# Designing a minibinder against an arginine-binding periplasmic protein

The surface that the binder covered on its target, an arginine-binding periplasmic protein from Legionellaceae, was built from loops, helices and a few strands, with aromatic and aliphatic side chains lying among polar and charged ones. The 72-residue minibinder met it with two helices and the long loop between them.

Target sequence: MKLKKQIIFITLFCYTLFAYGNQMVVGVLKFAPPFSSVDSENHYFGFSIDLMNEICKRINISCTFKATDLNSQAQDLNNGDIDVTTLPSPLPANGSEDYAFSLPYITSKGQFVALQKSTIQSIDDIKNKKIGALQATLFQFNILPIYTPKEKIKTYSKITSLIEAVNNHEVDAALLNENVAKYLLFNKTLDGFQLVGQPIVTGNGYGIISLKKNAPLIDKINKALLEIETDGTYLKIYNKYFGN

Starting binder sequence: MTELEKKYHDLAVKMIKVLLERVRNGEASPDDDKPIKFSSSSSSGGFFSQKSDFQIFNVSDKELDEIEKEVE

Modelled complex:
């Protein structure tokens, strides 16, 4: 009787320590379809949600999600309010002293879009035109200057204003993230638009990010990402949000 | 997709369409309401103050809640 009670107490104590020590709070954007969205009842859904749930399943960690935003994600990570962030930000070429990064889980490419009934029908038509992009992006600073003079680059604080600027002829074309452009076209939110030219590599892809001290967790995430890719699960998740 | 996943997908698409219509009609928040943070600072490695190619809707929680109710 005494030995059995002692074993049960020790087992229960170890189980609770593992449960608390094996929890991961995942930061996502509140409204960034198809990557992540949160409804008014706190339901989380999207590509990032499905991917992280599969990762957590494979590495035996309990995932929970927390809405964060682009401006606060570093503070949330540094304060321990989130353990990782999945916000689609280009991975740095040289790493970081303060952060650990996963392998990329999706490529980062730019895609020109224009109205079907415009003079913009090929990549050669982009040259020297008024082109829109989101402000403070690699598109604004690094990509668009290859195609058009700086004074013809217009910037917008949100994708909906950028799309409407093409629609009302304020700009001749826009450079969007490829995955977002395909998602919007596939779901008929860009009626009368077309893709122009091939996708352009814009960065090192998007990864899962944590504090440097959590590099062992990132190593486990990397192993899970490789397994998810190899067994066809990645393609199933990808096609759900970005397919065809 | 499951039935529940289709519900959430359809909700997100409807909300995007409302956001586009609000901008078209001049009813949405202007671009200056919530500017994208731009920084070249290198403190703590500089990653989170870097340029991004991420496409954001830059919409307040209040506006999101209003649109969600509108499309119900």
């Amino acid at each position: 009787m005494k030995l059995k009670k002692q074993i049960i107490f020790i087992t229960l104590f170890c189980y609770t320590l593992f449960a608390y020590g094996n929890q991961m709070v995942v930061g996502v954007l509140k409204f960034a379809p198809p990557f992540s969205s949160v409804d008014s009842e706190n339901h989380y859904f999207g590509f990032s949600i499905d991917l992280m749930n599969e990762i957590c399943k494979r590495i035996n960690i309990s995932c929970t999600f927390k809405a964060t935003d682009l401006n606060s994600q570093a503070q949330d990570l540094n304060n321990g309010d989130i353990d990782v962030t999945t916000l689609p930000s280009p991975l740095p070429a040289n790493g970081s002293e303060d952060y650990a990064f996963s392998l990329p889980y999706i490529t980062s490419k730019g895609q020109f879009v224009a109205l079907q009934k415009s003079t913009i029908q090929s990549i050669d038509d982009i040259k020297n035109k008024k082109i829109g992009a989101l402000q403070a992006t690699l598109f604004q600073f690094n990509i668009l200057p290859i195609y058009t003079p700086k004074e013809k680059i217009k910037t917008y604080s949100k994708i909906t204003s950028l799309i409407e600027a093409v629609n009302n002829h304020e700009v001749d074309a826009a450079l969007l993230n490829e995955n977002v452009a395909k998602y919007l076209l596939f779901n008929k939110t860009l009626d009368g638009f077309q893709l122009v030219g091939q996708p352009i590599v814009t960065g090192n892809g998007y990864g899962i990010i944590s504090l440097k001290k959590n590099a062992p967790l990132i190593d486990k995430i990397n192993k899970a990402l490789l397994e998810i890719e190899t067994d066809g699960t990645y393609l199933k998740i990808y096609n759900k949000y970005f397919g065809n | 997709m499951t039935e529940l996943e289709k519900k959430y997908h359809d909700l997100a698409v409807k909300m995007i369409k409302v956001l586009l219509e609000r901008v078209r009609n001049g009813e949405a928040s202007p671009d200056d309401d919530k500017p994208i943070k731009f920084s070249s600072s290198s403190s703590s490695g500089g990653f989170f103050s870097q340029k991004s190619d991420f496409q954001i809707f830059n919409v307040s929680d209040k506006e999101l809640d209003e649109i969600e109710k509108e499309v119900e």

Every structure and outcome here was computed, and nothing was measured in a laboratory. In each round, a script made replacements in the current lead, the best design up to that point. All replacements refer to the binder.

## The helices and the aromatic residues of the loop

Round 1 tried V13A/L64F, which was computed to be unfavorable. In the binder's first helix, Val13 had rested against target Asn187, whereas the smaller alanine only grazed Asn187 and Thr189. Binder His9 also lost its hydrogen bond to Asn187. In the second helix, Phe64 met the same target residues as leucine had, Lys30 and Phe31, so the added bulk found no new partner. The starting design remained the current lead.

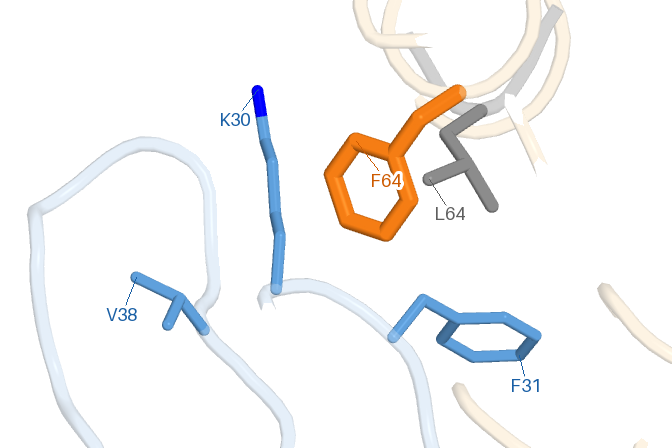
L64F beside target Lys30, Phe31 and Val38, with the old side chain in gray, the new one in orange and target residues in blue. The close-ups each come from a single predicted structure, whose polar contacts are dashed; the description keeps to bonds found in a majority of the models.

In round 2, F48H/F54Y was computed to be strongly unfavorable. In the binder's loop, Phe48 had lain among target Gln73, Ala74, Leu77, Thr85 and Tyr99, and Phe54 against target Leu29, Ala32, Phe35 and Pro88. Both replacements added polar atoms, which are costly to bury without hydrogen-bond partners. The variant could not be placed reliably on the target, however, so no new contacts were available to support that explanation.

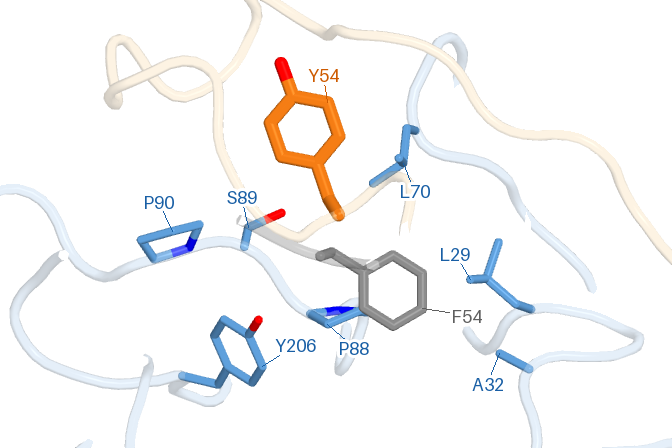
F54Y among target residues including Leu29, Ala32, Pro88 and Tyr206.

The pair in round 3, M1Y/L64S, was computed to be unfavorable. At the binder's amino terminus, tyrosine kept methionine's contact with target Lys240. Ser64 gave up leucine's contact with target Phe31 and scarcely reached Lys30, while binder Asn58 parted from target Ser157 and Lys158. Lost nonpolar contact at position 64 was a plausible cost, although round 1 suggested that simply adding bulk there was no remedy.

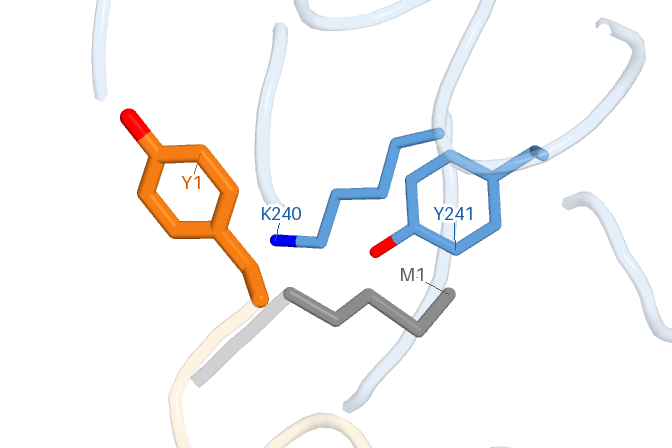
M1Y beside target Lys240 and Tyr241.

Round 4 introduced L19Y/F57Y, and the computed effect was strongly unfavorable. Binder Leu19, in the first helix, and Phe57, in the loop, had both touched target Phe31, with Phe57 also reaching target Pro33, Ile159 and Thr160. No dependable complex was predicted for the variant. A hydroxyl group may have suited this largely nonpolar patch poorly, but neither tyrosine was tested alone.

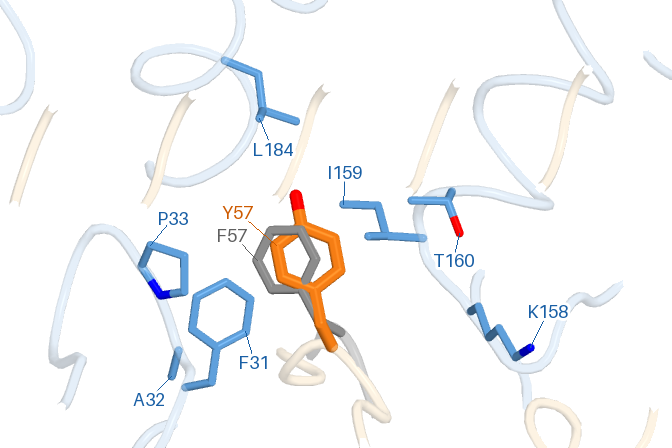
F57Y near target Phe31, Pro33, Ile159, Thr160 and Leu184.

F38I/F54N, in round 5, was computed to be neutral and was not kept. Binder loop position 38 exchanged target Ala136 for Leu70. Asn54 retained only target Pro88 from the phenylalanine's partners, while binder Ile16 gained target Tyr183 and binder Ser43 hydrogen-bonded to target Asp98. Those gains may have offset the loss; in this pairing, at least, position 54 did not need a ring.

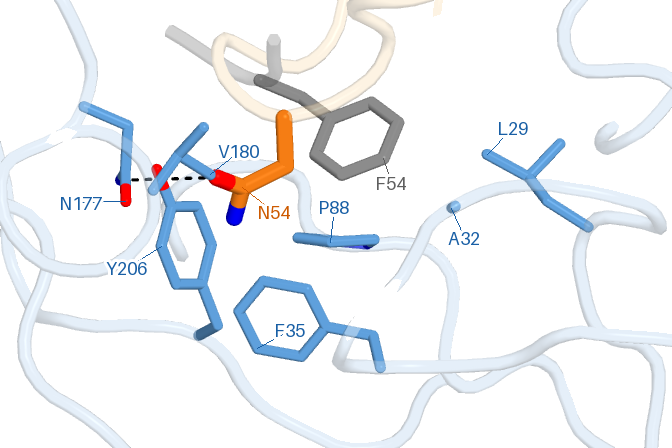
F54N among target residues including Leu29, Ala32, Phe35 and Pro88.

For round 6, the replacements were L19A/E68D, computed to be strongly unfavorable. Binder Leu19 had covered part of target Phe31, and Glu68, in the second helix, had hydrogen-bonded to target Ser40 despite the like charge of target Asp39 nearby. Shorter side chains might have fallen short of both sites, but the variant's position on the target was too uncertain to tell.

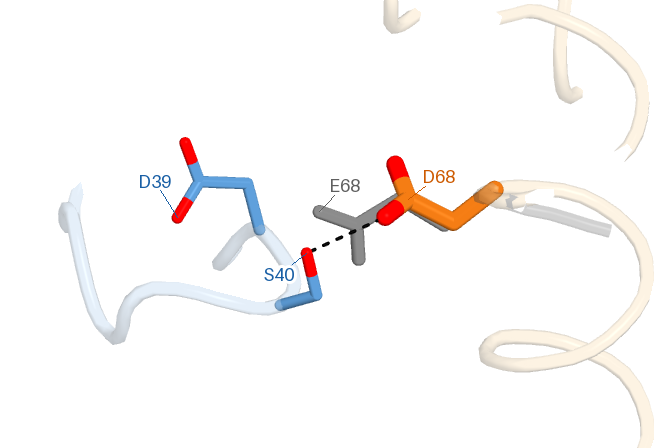
E68D beside target Asp39 and Ser40.

Round 7 combined F54M/I56K and was computed to be unfavorable. In the binder's loop, Met54 kept target Phe35 and Pro88 but traded Leu29 and Ala32 for Asn177 and Tyr206. Lys56 preserved a backbone hydrogen bond with target Ile159, touched Leu134 and bonded to the backbone of Gln135. Meanwhile, binder Lys51 lost target Thr137, Leu138 and Phe141, suggesting that local gains came at the expense of the neighboring stretch of loop.

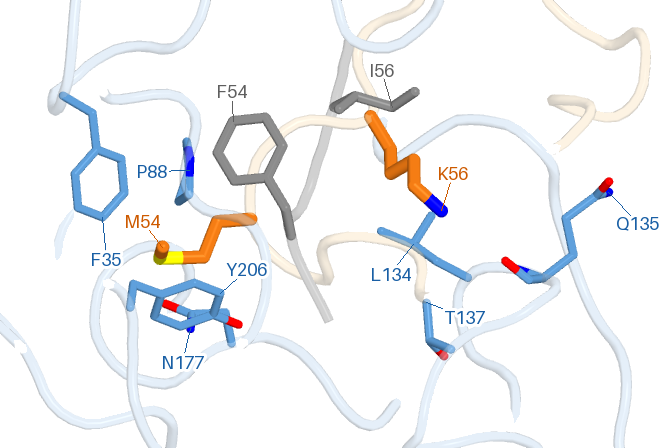
F54M/I56K with target residues including Phe35, Pro88, Leu134 and Gln135.

In round 8, F48I/D65E gave an unfavorable computed result. Binder Ile48 merely brushed target Ala74 and Ser89, and the adjacent Phe47 took over target Gln73, Ala74 and Leu77 while leaving Pro92. The smaller, branched isoleucine apparently could not fill the ring's place. In the second helix, Glu65 failed to keep aspartate's salt bridge to target Lys30 despite its identical charge. Either loss could have mattered.

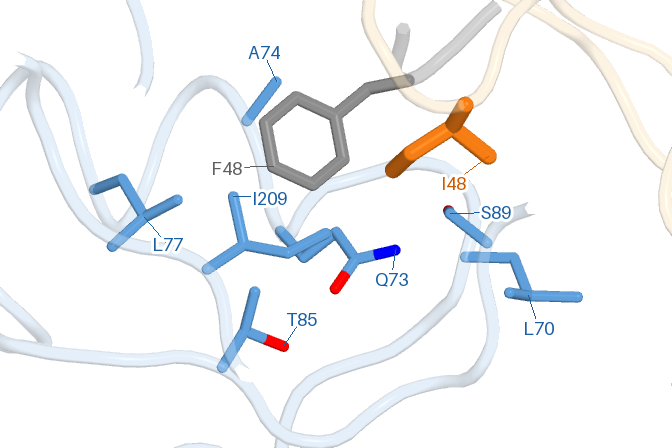
F48I near target Gln73, Ala74, Leu77, Thr85 and Ser89.

## The first helix and the loop near target Pro33

Round 9 tested E5S/I36T, which was computed to be neutral. In the binder's first helix, Ser5 replaced a salt bridge to target Lys240 with a hydrogen bond and removed a negative charge near target Asp50, changes that may have balanced. In the loop, Thr36 lost isoleucine's contact with target Leu70 without evident cost. The starting design was still the current lead.

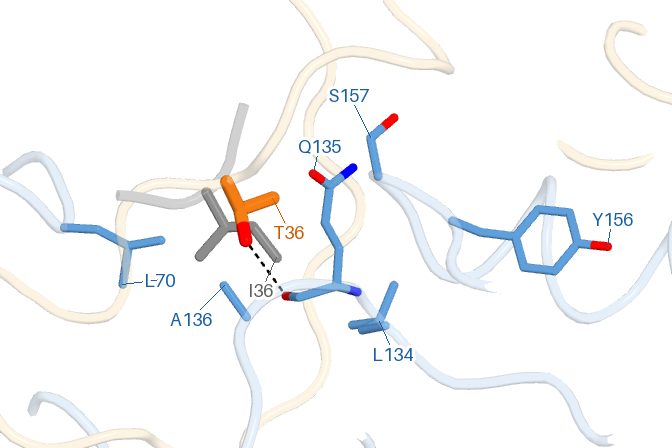
I36T near target Leu70, Gln135, Ala136 and Ser157.

A12P/F57W followed in round 10 and was computed to be favorable, becoming the current lead. Binder Trp57 kept the phenylalanine's partners, added target Ala32 and Leu184, and hydrogen-bonded to the backbone of Pro33. Tryptophan offers both a broad ring and an NH donor, which can suit a nonpolar patch with a free carbonyl. Binder Pro12 kept target Pro33 and added Phe45, although proline often strains a helix. Nearby, binder His9 took over from Glu5 in contacting target Lys240. This round alone could not assign the gain to either replacement.

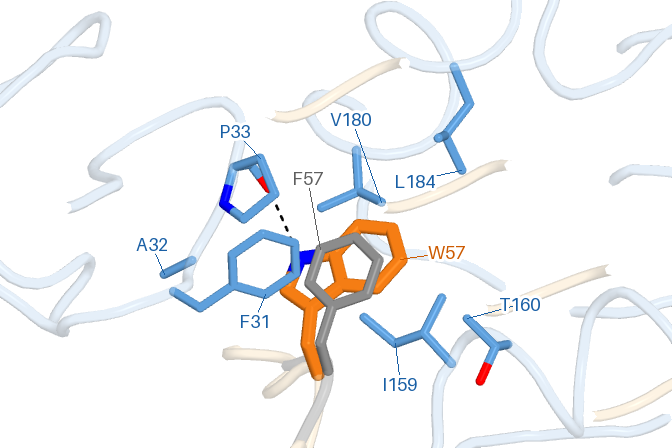
F57W among target residues including Phe31, Ala32, Pro33 and Leu184.

Round 11 applied K51T/W57F, with a neutral computed effect. Restoring phenylalanine removed the tryptophan's extra contacts and hydrogen bond. Binder Thr51 settled against target Ala136, Thr137 and Leu138, where the current lead's lysine only skimmed Leu138. Either threonine compensated for the reversal, or Pro12 accounted for much of the previous gain. The current lead kept Lys51 and Trp57.

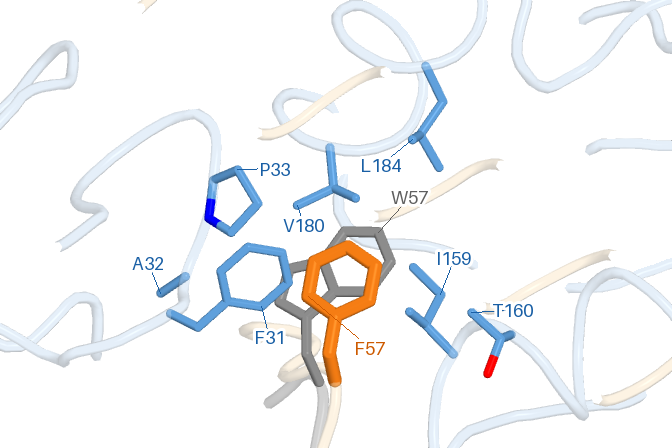
W57F near target Phe31, Pro33, Ile159 and Thr160.

## The long loop and the margins of the interface

In round 12, S29W/E63S was computed to be strongly unfavorable. Binder Ser29, in the loop, and Glu63, in the second helix, had made only glancing contact with target Lys158, and the variant had no trustworthy placement. Such slight contacts did not explain so large an effect.

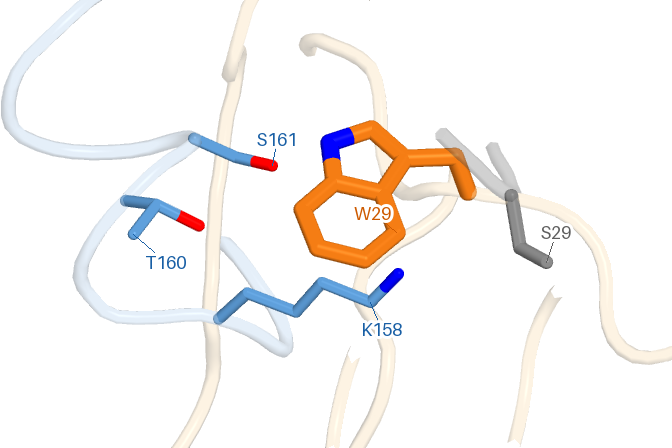
S29W, with the variant laid onto the earlier design's pose, beside target Lys158, Thr160 and Ser161.

Round 13 made the loop replacements F38S/S43W, which were computed to be neutral and were set aside. Binder Ser38 lost the phenylalanine's contacts with target Leu70 and Ala136. Trp43 reached target Ala74 and Tyr99, where serine had no lasting partner, but binder Phe47 lost those same residues. The new ring seemed to redistribute contact more than add it.

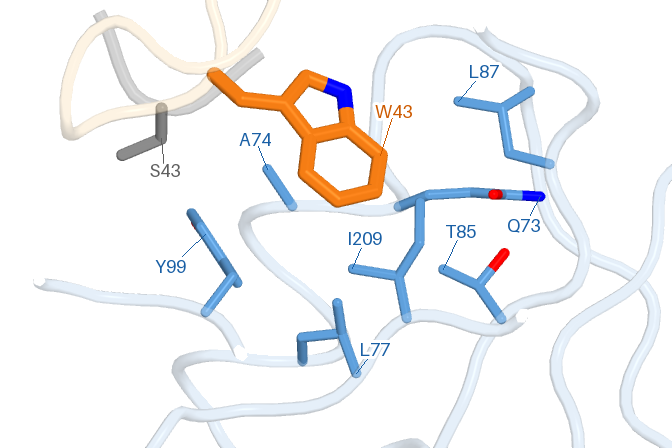
S43W near target Ala74, Leu77, Tyr99 and Ile209.

I56Q/D65Q, in round 14, was computed to be favorable and was carried forward. By this stage, binder Ile56 only lightly touched target Leu70, Leu134 and Ile159; the longer glutamine lay against target Leu29. Binder Phe48 gained target Leu77 and Thr85, while Phe47 exchanged target Ala74 and Tyr99 for Ser89. Position 65 had no persistent contact before or after. A better-seated loop was one possible explanation, though removing the negative charge at 65 could also have contributed.

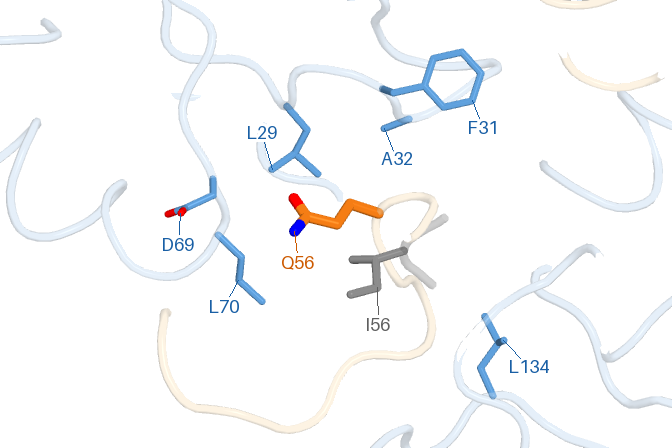
I56Q near target Leu29, Phe31, Leu70 and Leu134.

Round 15 brought R24K/F38I, computed to be neutral, and the current lead stood. In the binder's first helix, Lys24 stayed against target Glu164 but lost arginine's salt bridge. In the loop, Ile38 touched target Ala136 as phenylalanine had. Neither that salt bridge nor that ring appeared essential.

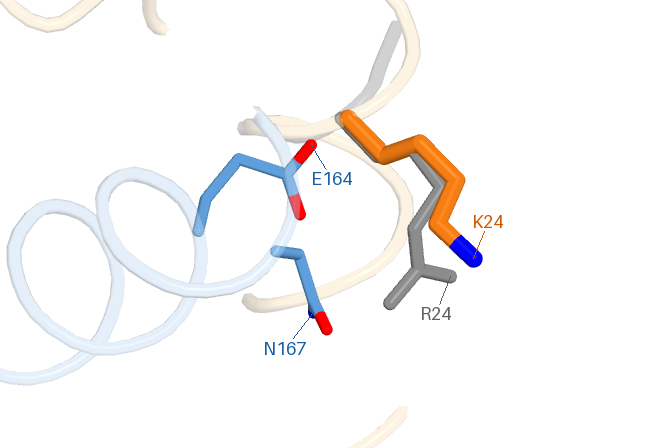
R24K beside target Glu164 and Asn167.

## The interface as a whole

The best design was the lead from round 14, carrying A12P/I56Q/F57W/D65Q. It was computed to be far more favorable than the start, and its interface was predicted with confidence.

Final binder sequence: MTELEKKYHDLPVKMIKVLLERVRNGEASPDDDKPIKFSSSSSSGGFFSQKSDFQQWNVSDKELQEIEKEVE

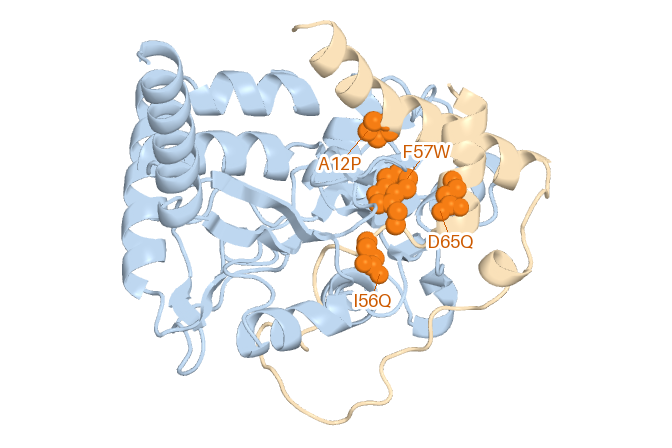
The whole final complex, with the target in pale blue, the binder in pale orange and side chains that differ from the start as orange spheres.

The predictions favored nonpolar cover for target Phe31, Pro33 and Phe45, supplied by binder Pro12, Leu19, Trp57 and Leu64, although phenylalanine served at 57 alongside Thr51. They also favored a phenylalanine at binder position 48, against target Leu77, Thr85 and Tyr99, and the pair of glutamines at 56 and 65. Binder Tyr8, Ile16, Phe47 and Asp53 contributed further modelled contacts but were never varied. Binder positions 5, 24, 36, 38, 43 and 51 accepted the replacements tried, and 54 accepted asparagine.

Because replacements came in pairs, the warnings apply most firmly to combinations. The predictions disfavored every pair that removed binder Leu19, Phe48 or Leu64, including the one that also shortened Glu68, as well as F54M/I56K and S29W/E63S. Overall, they favored keeping those leucines and the ring at 48, with a broad aromatic side chain at 57 over the target's Phe31 and Pro33.